# Minibinder variants against a phage SPbeta YonK domain-containing protein

Target, a YonK domain-containing protein from Bacillus phage SPbeta: MIKITKTKEKLTPAKQNIQLDGIYVKDLKFVDETGDITQQVIEALPEGTEQVGFKITVELPLDSEEE

Starting minibinder, 78 residues: NNQLLAGYEPAARRVLRLQARIRRKTGRRALRMLLRKLIAGFREERRRAARSSARLIVVREIFVVNGTRFTLEITVYQ

Computed backbone of the complex, before any changes:
Amino acid sequence: MIKITKTKEKLTPAKQNIQLDGIYVKDLKFVDETGDITQQVIEALPEGTEQVGFKITVELPLDSEEE
Amino acid sequence: NNQLLAGYEPAARRVLRLQARIRRKTGRRALRMLLRKLIAGFREERRRAARSSARLIVVREIFVVNGTRFTLEITVYQ
């Protein structure tokens, strides 16, 4: 079975990139199933950090945005 | 509220939305691993950055959960 992809050669699930840049440390919020771990993250940052960024690549399609 | 804030979205909300999207697609285990990798990467860069007052630092981690491959890149600004 041949399926036309949104690119020239991908016949399998496409990669999805999720990127956040320029996040001020004072605005960080991280929560997992154990609770709010934001303090852990802030304490792990290099001294003097003002901003962080993340880029996450997932090899399965994500839905459109959640509302 | 004024119109200058009409398009603004707080960074904390974007971060939480990202986490929720990952959890929904891959489950709580994948989100936990992602967060652990994030913290570990920051800790490693904390040791390095103690020797520099201004730099852009990028940490890259690749991991697999339930057959799904993730690449996490972290940028730290001082």

The binder's second strand pairs backbone to backbone with the target strand running from Glu50 to Glu59. Binder helix 1 lies against target Ile18, Leu20 and the stretch from Asp27 to Val31, while helix 2 covers target Phe30, Val41, Leu45 and Phe54.

All structures and binding effects here are model predictions, and experiments might show otherwise. Each design is built on and compared with the reference, the best design so far.

## Val15Ala

Honestly, the Val15Ala mutant looks like a step backward in predicted binding. In helix 1, Val15 rests against target Leu20 and Phe30. Alanine probably leaves this hydrophobic patch underfilled, though the mutant yields no reliable complex to inspect. The starting design remains the reference.

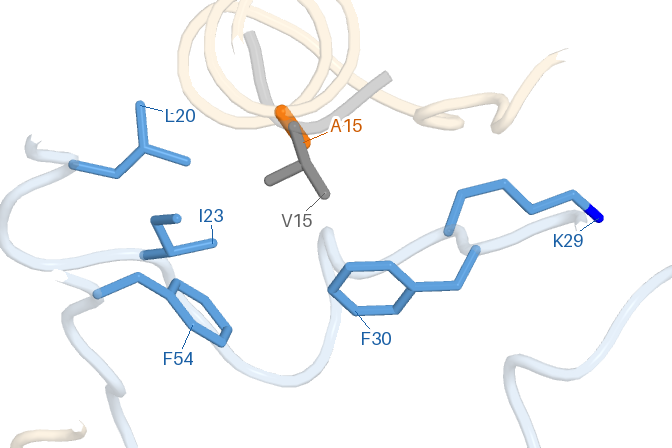
Val15Ala near target Leu20, Ile23 and Phe30, with the old side chain in gray, the new one in orange and target residues in blue. Dashes in these pictures mark polar contacts in a single prediction; the text goes by what most predictions agree on, which may be fewer bonds.

## Leu38Ile

Following Leu38Ile, the complex is predicted to be more stable. Leu38 in helix 2 touches target Phe30 and Phe54. Isoleucine keeps only Phe54, and binder Ala12 loses its backbone hydrogen bond to target Asp27, so the contacts do not explain the gain. This design becomes the reference.

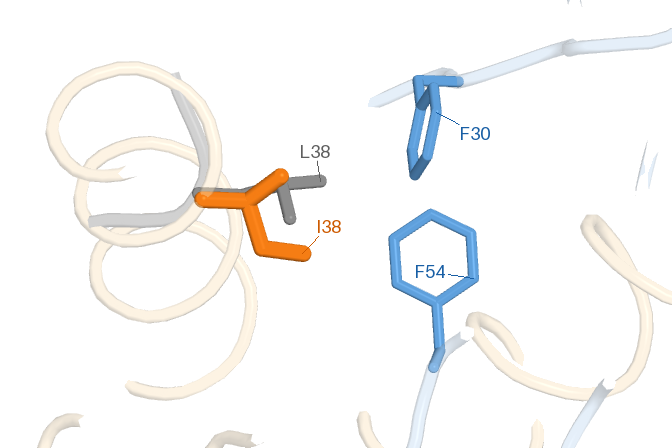
Leu38Ile beside target Phe30 and Phe54.

## Arg28Val

Binding is computed for Arg28Val, which neither helps nor hurts appreciably. Arg28 in helix 2 only grazes target Glu33, whereas valine settles against it. The positive charge seems to contribute little, and the reference keeps arginine.

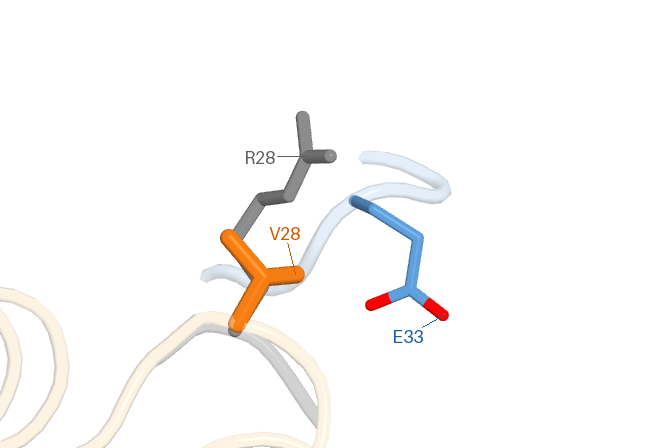
Arg28Val beside target Glu33.

## Phe42Ala and Thr75Glu

The binder with Phe42Ala and Thr75Glu is expected to bind far less avidly than the reference. Phe42 in helix 2 sits among target Val41, Ala44, Leu45, Val52 and Phe54, while Thr75 in strand 2 pairs with the backbone of target Gly53. The double mutant cannot be placed with confidence, and this design alone cannot apportion the loss. Neither mutation is kept.

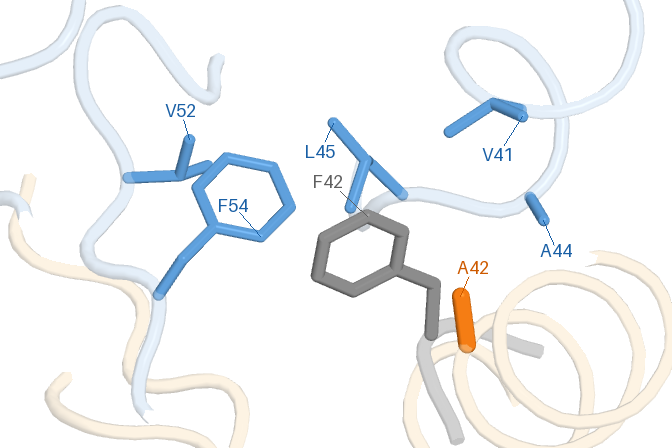
Phe42Ala among target Val41, Ala44, Leu45, Val52 and Phe54.

## Gln19Ile

The Gln19Ile variant is predicted to lose much of its affinity. Gln19 in helix 1 hydrogen-bonds to the backbone of target Lys29 and Val31 and leans on Phe30. An isoleucine side chain cannot make those bonds, which may be why no dependable binding arrangement emerges. Glutamine stays.

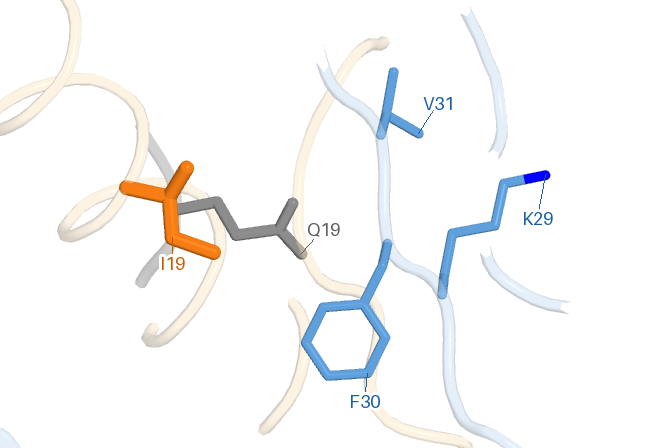
Gln19Ile, laid onto the earlier design's pose, with target Lys29, Phe30 and Val31.

## Arg21Leu

Honestly, the Arg21Leu mutant looks like a wash in the predictions. Arg21 in helix 1 skims target Gln16 and Ile18. Leucine makes firmer hydrophobic contact with Ile18, apparently too little to matter, and is not adopted.

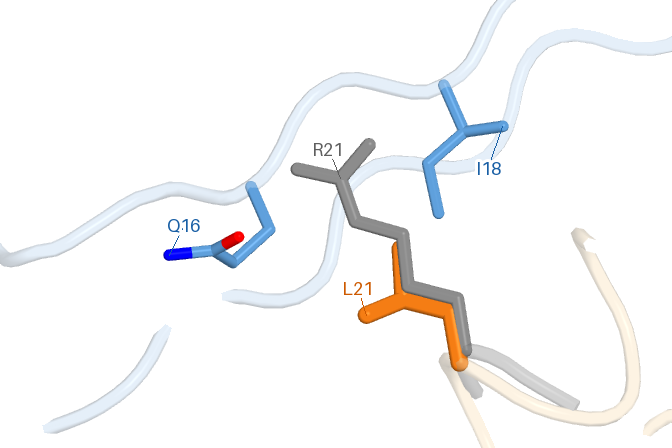
Arg21Leu beside target Gln16 and Ile18.

## Phe42Trp

Following Phe42Trp, the modelled complex is far less stable. The mutant has no trustworthy placement, but the larger indole plausibly overfills the space where phenylalanine meets target Val41, Leu45, Val52 and Phe54. The reference is unchanged.

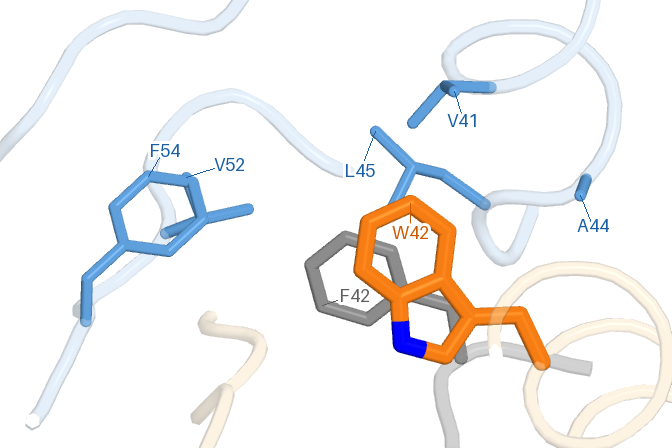
Phe42Trp among target Val41, Ala44, Leu45, Val52 and Phe54.

## Gly67Leu

Binding is computed for Gly67Leu, which hurts it badly. Gly67 lies in a binder loop and hardly reaches target Glu59 and Pro61, and the mutant's position on the target is uncertain. Glycine permits backbone angles that leucine disfavors, so the cost may lie in the shape of the loop leading into strand 2. Glycine is retained.

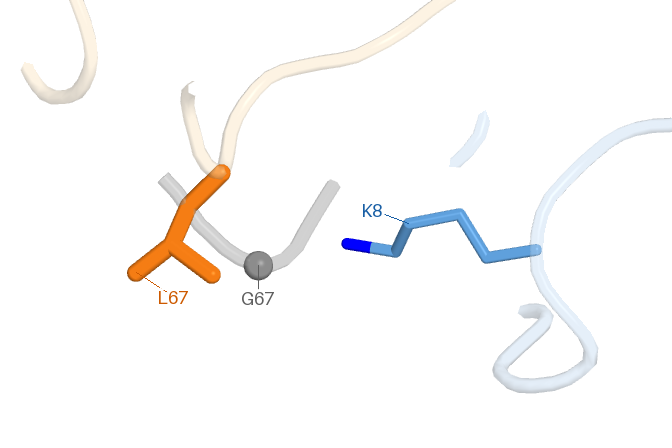
Gly67Leu with target Lys8.

## Thr26Tyr

The binder with Thr26Tyr is expected to bind far more avidly than the reference. Thr26 in helix 1 only brushes target Val58 and Leu60. Tyrosine lies against Val58 and hydrogen-bonds to target Gln16, suggesting that a long ring with a polar tip suits this mixed surface.

Elsewhere, binder Ile38 picks up target Phe30 and binder Glu45 meets target Pro46, while binder Arg32 stops packing against target Glu33. This design becomes the reference.

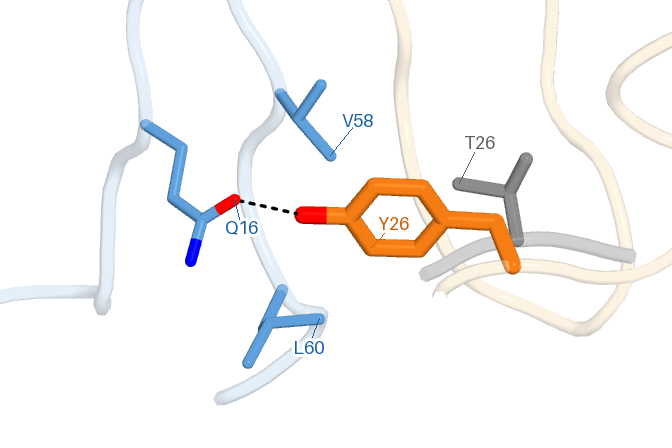
Thr26Tyr near target Gln16, Val58 and Leu60.

## Phe42Val

The Phe42Val variant is predicted to suffer a large loss of affinity. Valine keeps target Ala44 and Leu45 but no longer reaches Val41, Val52 or Phe54, and binder Leu72 loses target Ile56. Contacts need not be the cause: valine branches at its beta carbon, which may sit poorly in helix 2. The mutation is dropped.

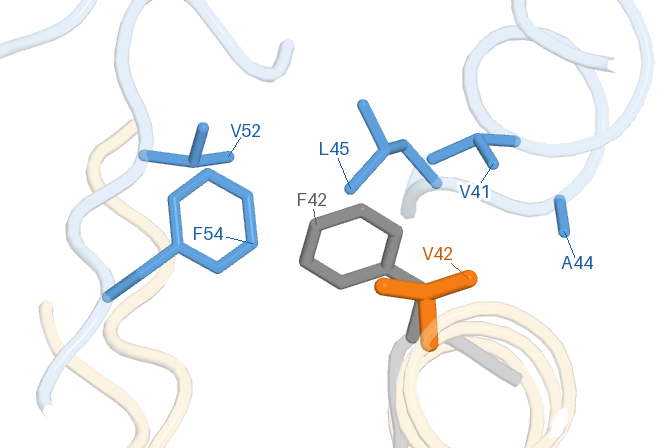
Phe42Val among target Val41, Ala44, Leu45, Val52 and Phe54.

## Tyr26Leu

Honestly, the Tyr26Leu mutant looks like a big step backward in predicted binding. Leucine scarcely reaches target Val58 and cannot hydrogen-bond to target Gln16, which also loses its bond to binder Lys25. Hydrophobicity alone seems insufficient here, and tyrosine stays.

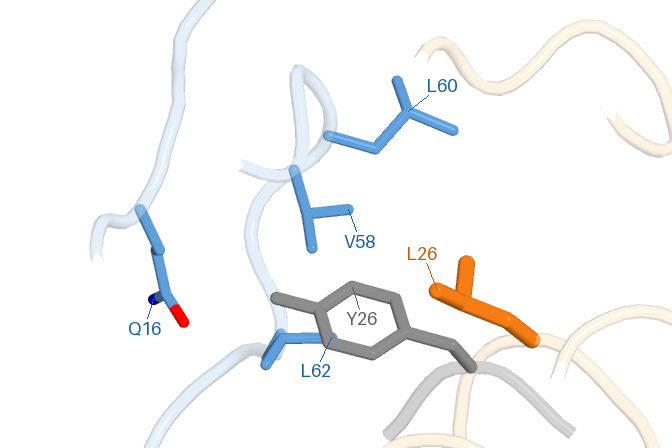
Tyr26Leu near target Gln16, Val58, Leu60 and Leu62.

## Leu35Ile

Following Leu35Ile, the complex is predicted to be about equally stable. This helix 2 side chain trades contact with target Phe30 and Asp32 for contact with Ile37, apparently an even exchange. The reference keeps leucine.

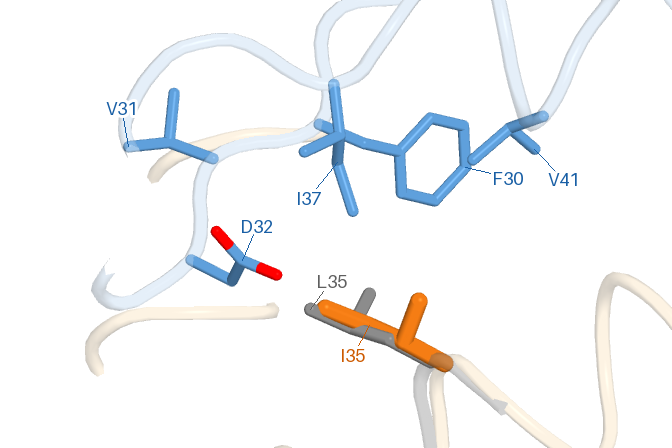
Leu35Ile near target Phe30, Asp32 and Ile37.

## Phe42Ala

Binding is computed for Phe42Ala alone, which leaves it about the same. Like valine, alanine retains only target Ala44 and Leu45, so the missing ring contacts cannot by themselves explain valine's penalty. Alanine's strong preference for helices may make the difference. Binder Ile38, Arg46 and Tyr77 also gain contact with target Val41, Ala44 and Val52, respectively.

This casts suspicion on Thr75Glu in the earlier double mutant, although that design also lacked Tyr26. The reference keeps Phe42.

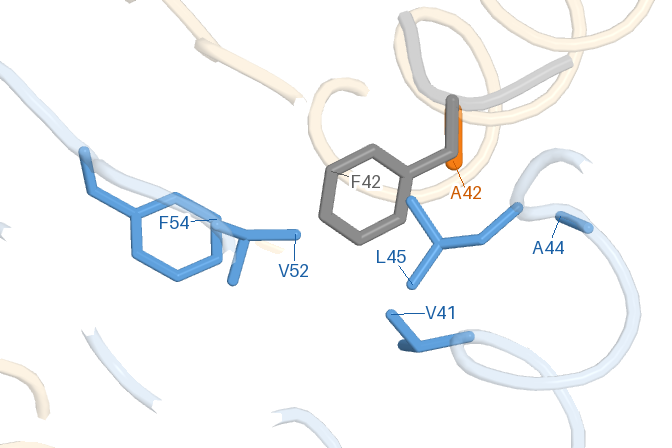
Phe42Ala with target Val41, Ala44, Leu45, Val52 and Phe54.

## Ala12His and Ile74Trp

The binder with Ala12His and Ile74Trp is expected to bind much less avidly than the reference. In helix 1, histidine loses the backbone hydrogen bond that Ala12 makes to target Asp27 in the current reference. In strand 2, tryptophan presses against target Phe54, which Ile74 only grazes.

Binder Ile38, Phe42 and Glu45 meanwhile lose target Phe30, Val52 and Pro46, respectively. Added bulk may displace helix 2, but neither mutation is isolated, and both are dropped.

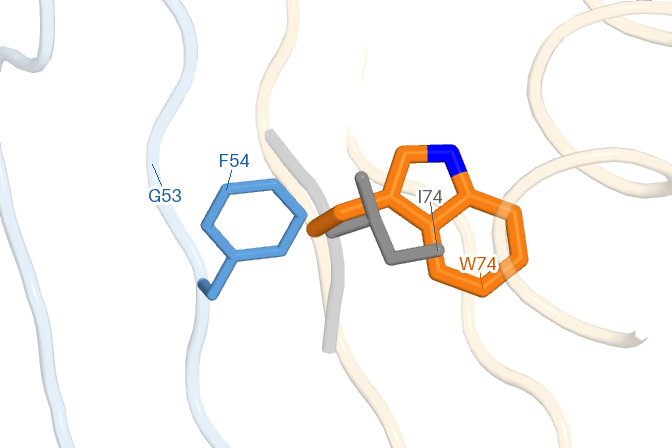
Ile74Trp beside target Gly53 and Phe54.

## Phe70Met

The Phe70Met variant is predicted to lose affinity sharply. Both side chains touch target Val58 from strand 2, but with methionine, binder Leu72 loses target Ile56 and binder Ile38 loses target Phe30. The rigid ring may support the surrounding packing better than a flexible chain does. Phenylalanine stays.

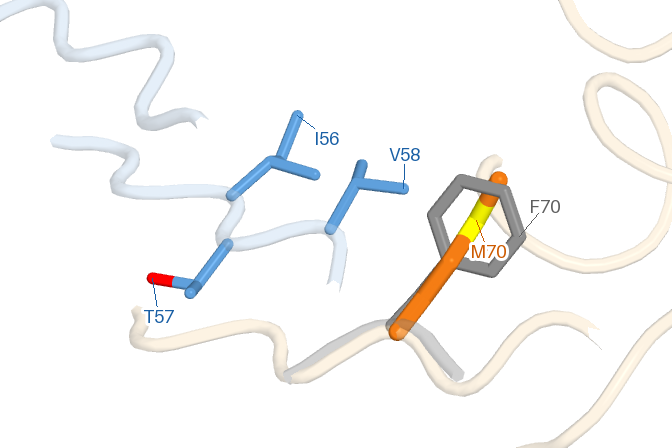
Phe70Met beside target Ile56, Thr57 and Val58.

## Glu9Ser and Glu45Ala

Honestly, the mutant with Glu9Ser and Glu45Ala looks like an improvement in predicted binding. Binder loop residue Glu9 has no persistent target contact, whereas serine hydrogen-bonds to target Asp27. In helix 2, Ala45 keeps the contact with target Pro46, and binder Val76 in strand 2 gains target Leu45.

The new bond could help, as could removing negative charge near an acidic target, but the credit cannot be divided. Both mutations enter the reference.

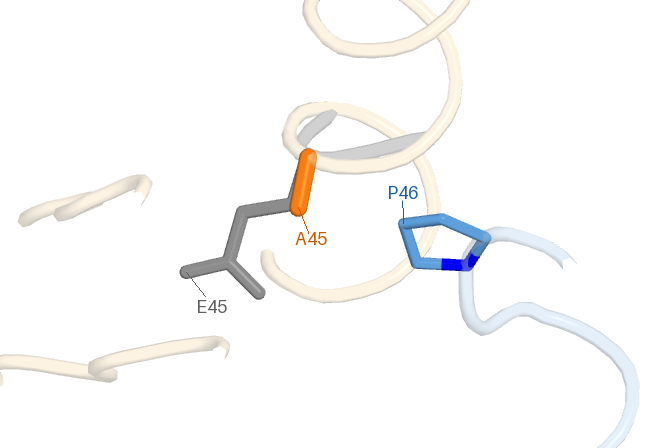
Glu45Ala beside target Pro46.

## Gln19Arg and Phe70Arg

Following Gln19Arg and Phe70Arg, the modelled complex is much less stable. Arg19 still bonds to the backbone of target Val31 but gives up Lys29 and Phe30, while Arg70 still touches target Val58. Along helix 1, Arg14, Leu18 and Lys25 lose target Leu20, Ile56 and Gln16, respectively. Both mutated positions are sensitive to other substitutions, so either arginine could be responsible. Neither is kept.

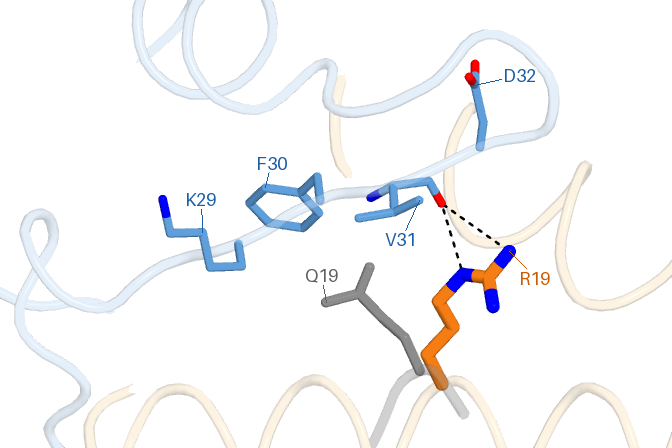
Gln19Arg near target Lys29, Phe30, Val31 and Asp32.

## Phe42Ile

Binding is computed for Phe42Ile, which weakens it. Isoleucine holds only target Ala44 and Leu45. Binder Ala45 and Val76 lose target Pro46 and Leu45, while binder Leu35 and Ile74 gain target Ile37 and Phe54. The result fits the idea that beta branching is unfavorable at this helical position, and the reference stands.

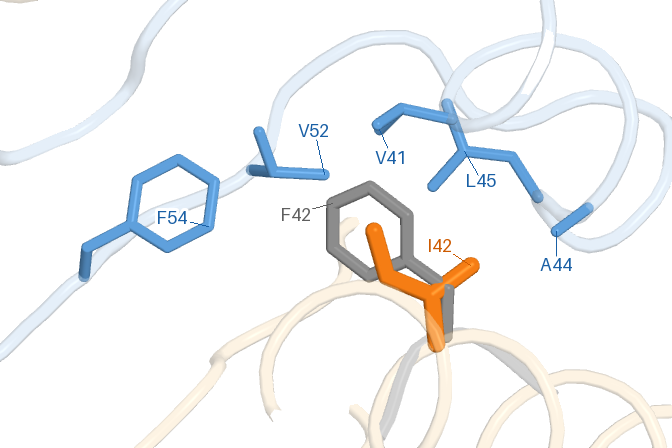
Phe42Ile among target Val41, Ala44, Leu45, Val52 and Phe54.

## Tyr26Thr and Ala45Met

The binder with Tyr26Thr and Ala45Met is expected to bind far less avidly than the reference. Threonine only skims target Val58 and Leu60, and target Gln16 loses its bonds to binder positions 25 and 26. Methionine makes only faint contact with target Pro46.

New contacts, including a salt bridge from binder Arg28 to target Glu33, do not compensate. The single mutations at position 26 point to the lost tyrosine, though methionine's share is unknown. Both mutations are dropped.

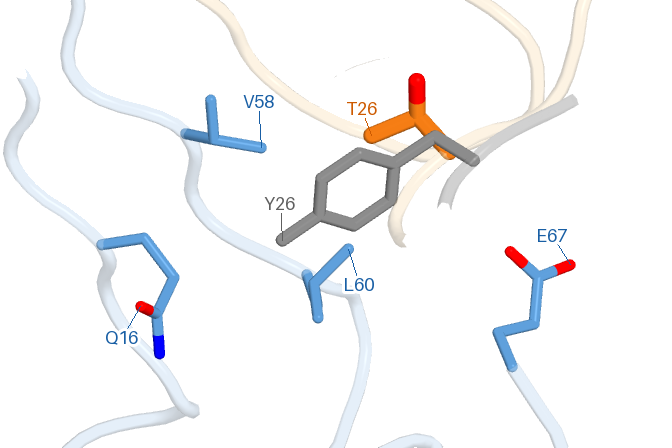
Tyr26Thr near target Gln16, Val58 and Leu60.

## The resulting design

The best design overall carries Glu9Ser, Thr26Tyr, Leu38Ile and Glu45Ala. Its predicted binding is far better than that of the start, and its interface is modelled with confidence.

Final sequence: NNQLLAGYSPAARRVLRLQARIRRKYGRRALRMLLRKIIAGFREARRRAARSSARLIVVREIFVVNGTRFTLEITVYQ

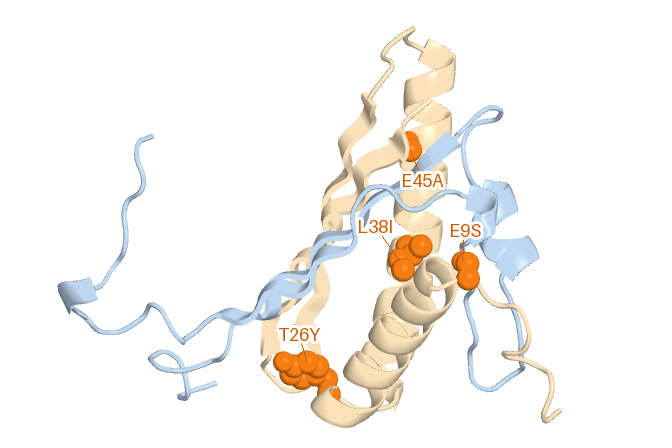
The whole final complex, with the target in pale blue, the binder in pale orange and side chains that differ from the start as orange spheres.

## What this target wants from a binder

The predictions favor a binder strand paired with target Glu50 to Glu59, beside helices that combine hydrophobic packing with well-placed hydrogen bonds. The clearest preferences are binder Gln19, whose amide meets the backbone of target Lys29 and Val31, and binder Tyr26, which reaches both target Gln16 and Val58.

For packing, they favor binder Val15, Ile38 against target Phe30 and Phe54, and Phe70 against target Val58. Binder position 42 accepts phenylalanine or alanine. Ser9 and Ala45 are favored as a pair, while the substitutions tried at binder positions 21, 28 and 35 make little difference.

On the binder, the predictions argue against tryptophan or beta-branched side chains at 42, alanine at 15, isoleucine at 19, leucine or threonine at 26, methionine at 70 and leucine in place of loop Gly67. Glutamate at 75 and added bulk at 12 and 74 also warrant caution, though that evidence comes only from double mutants.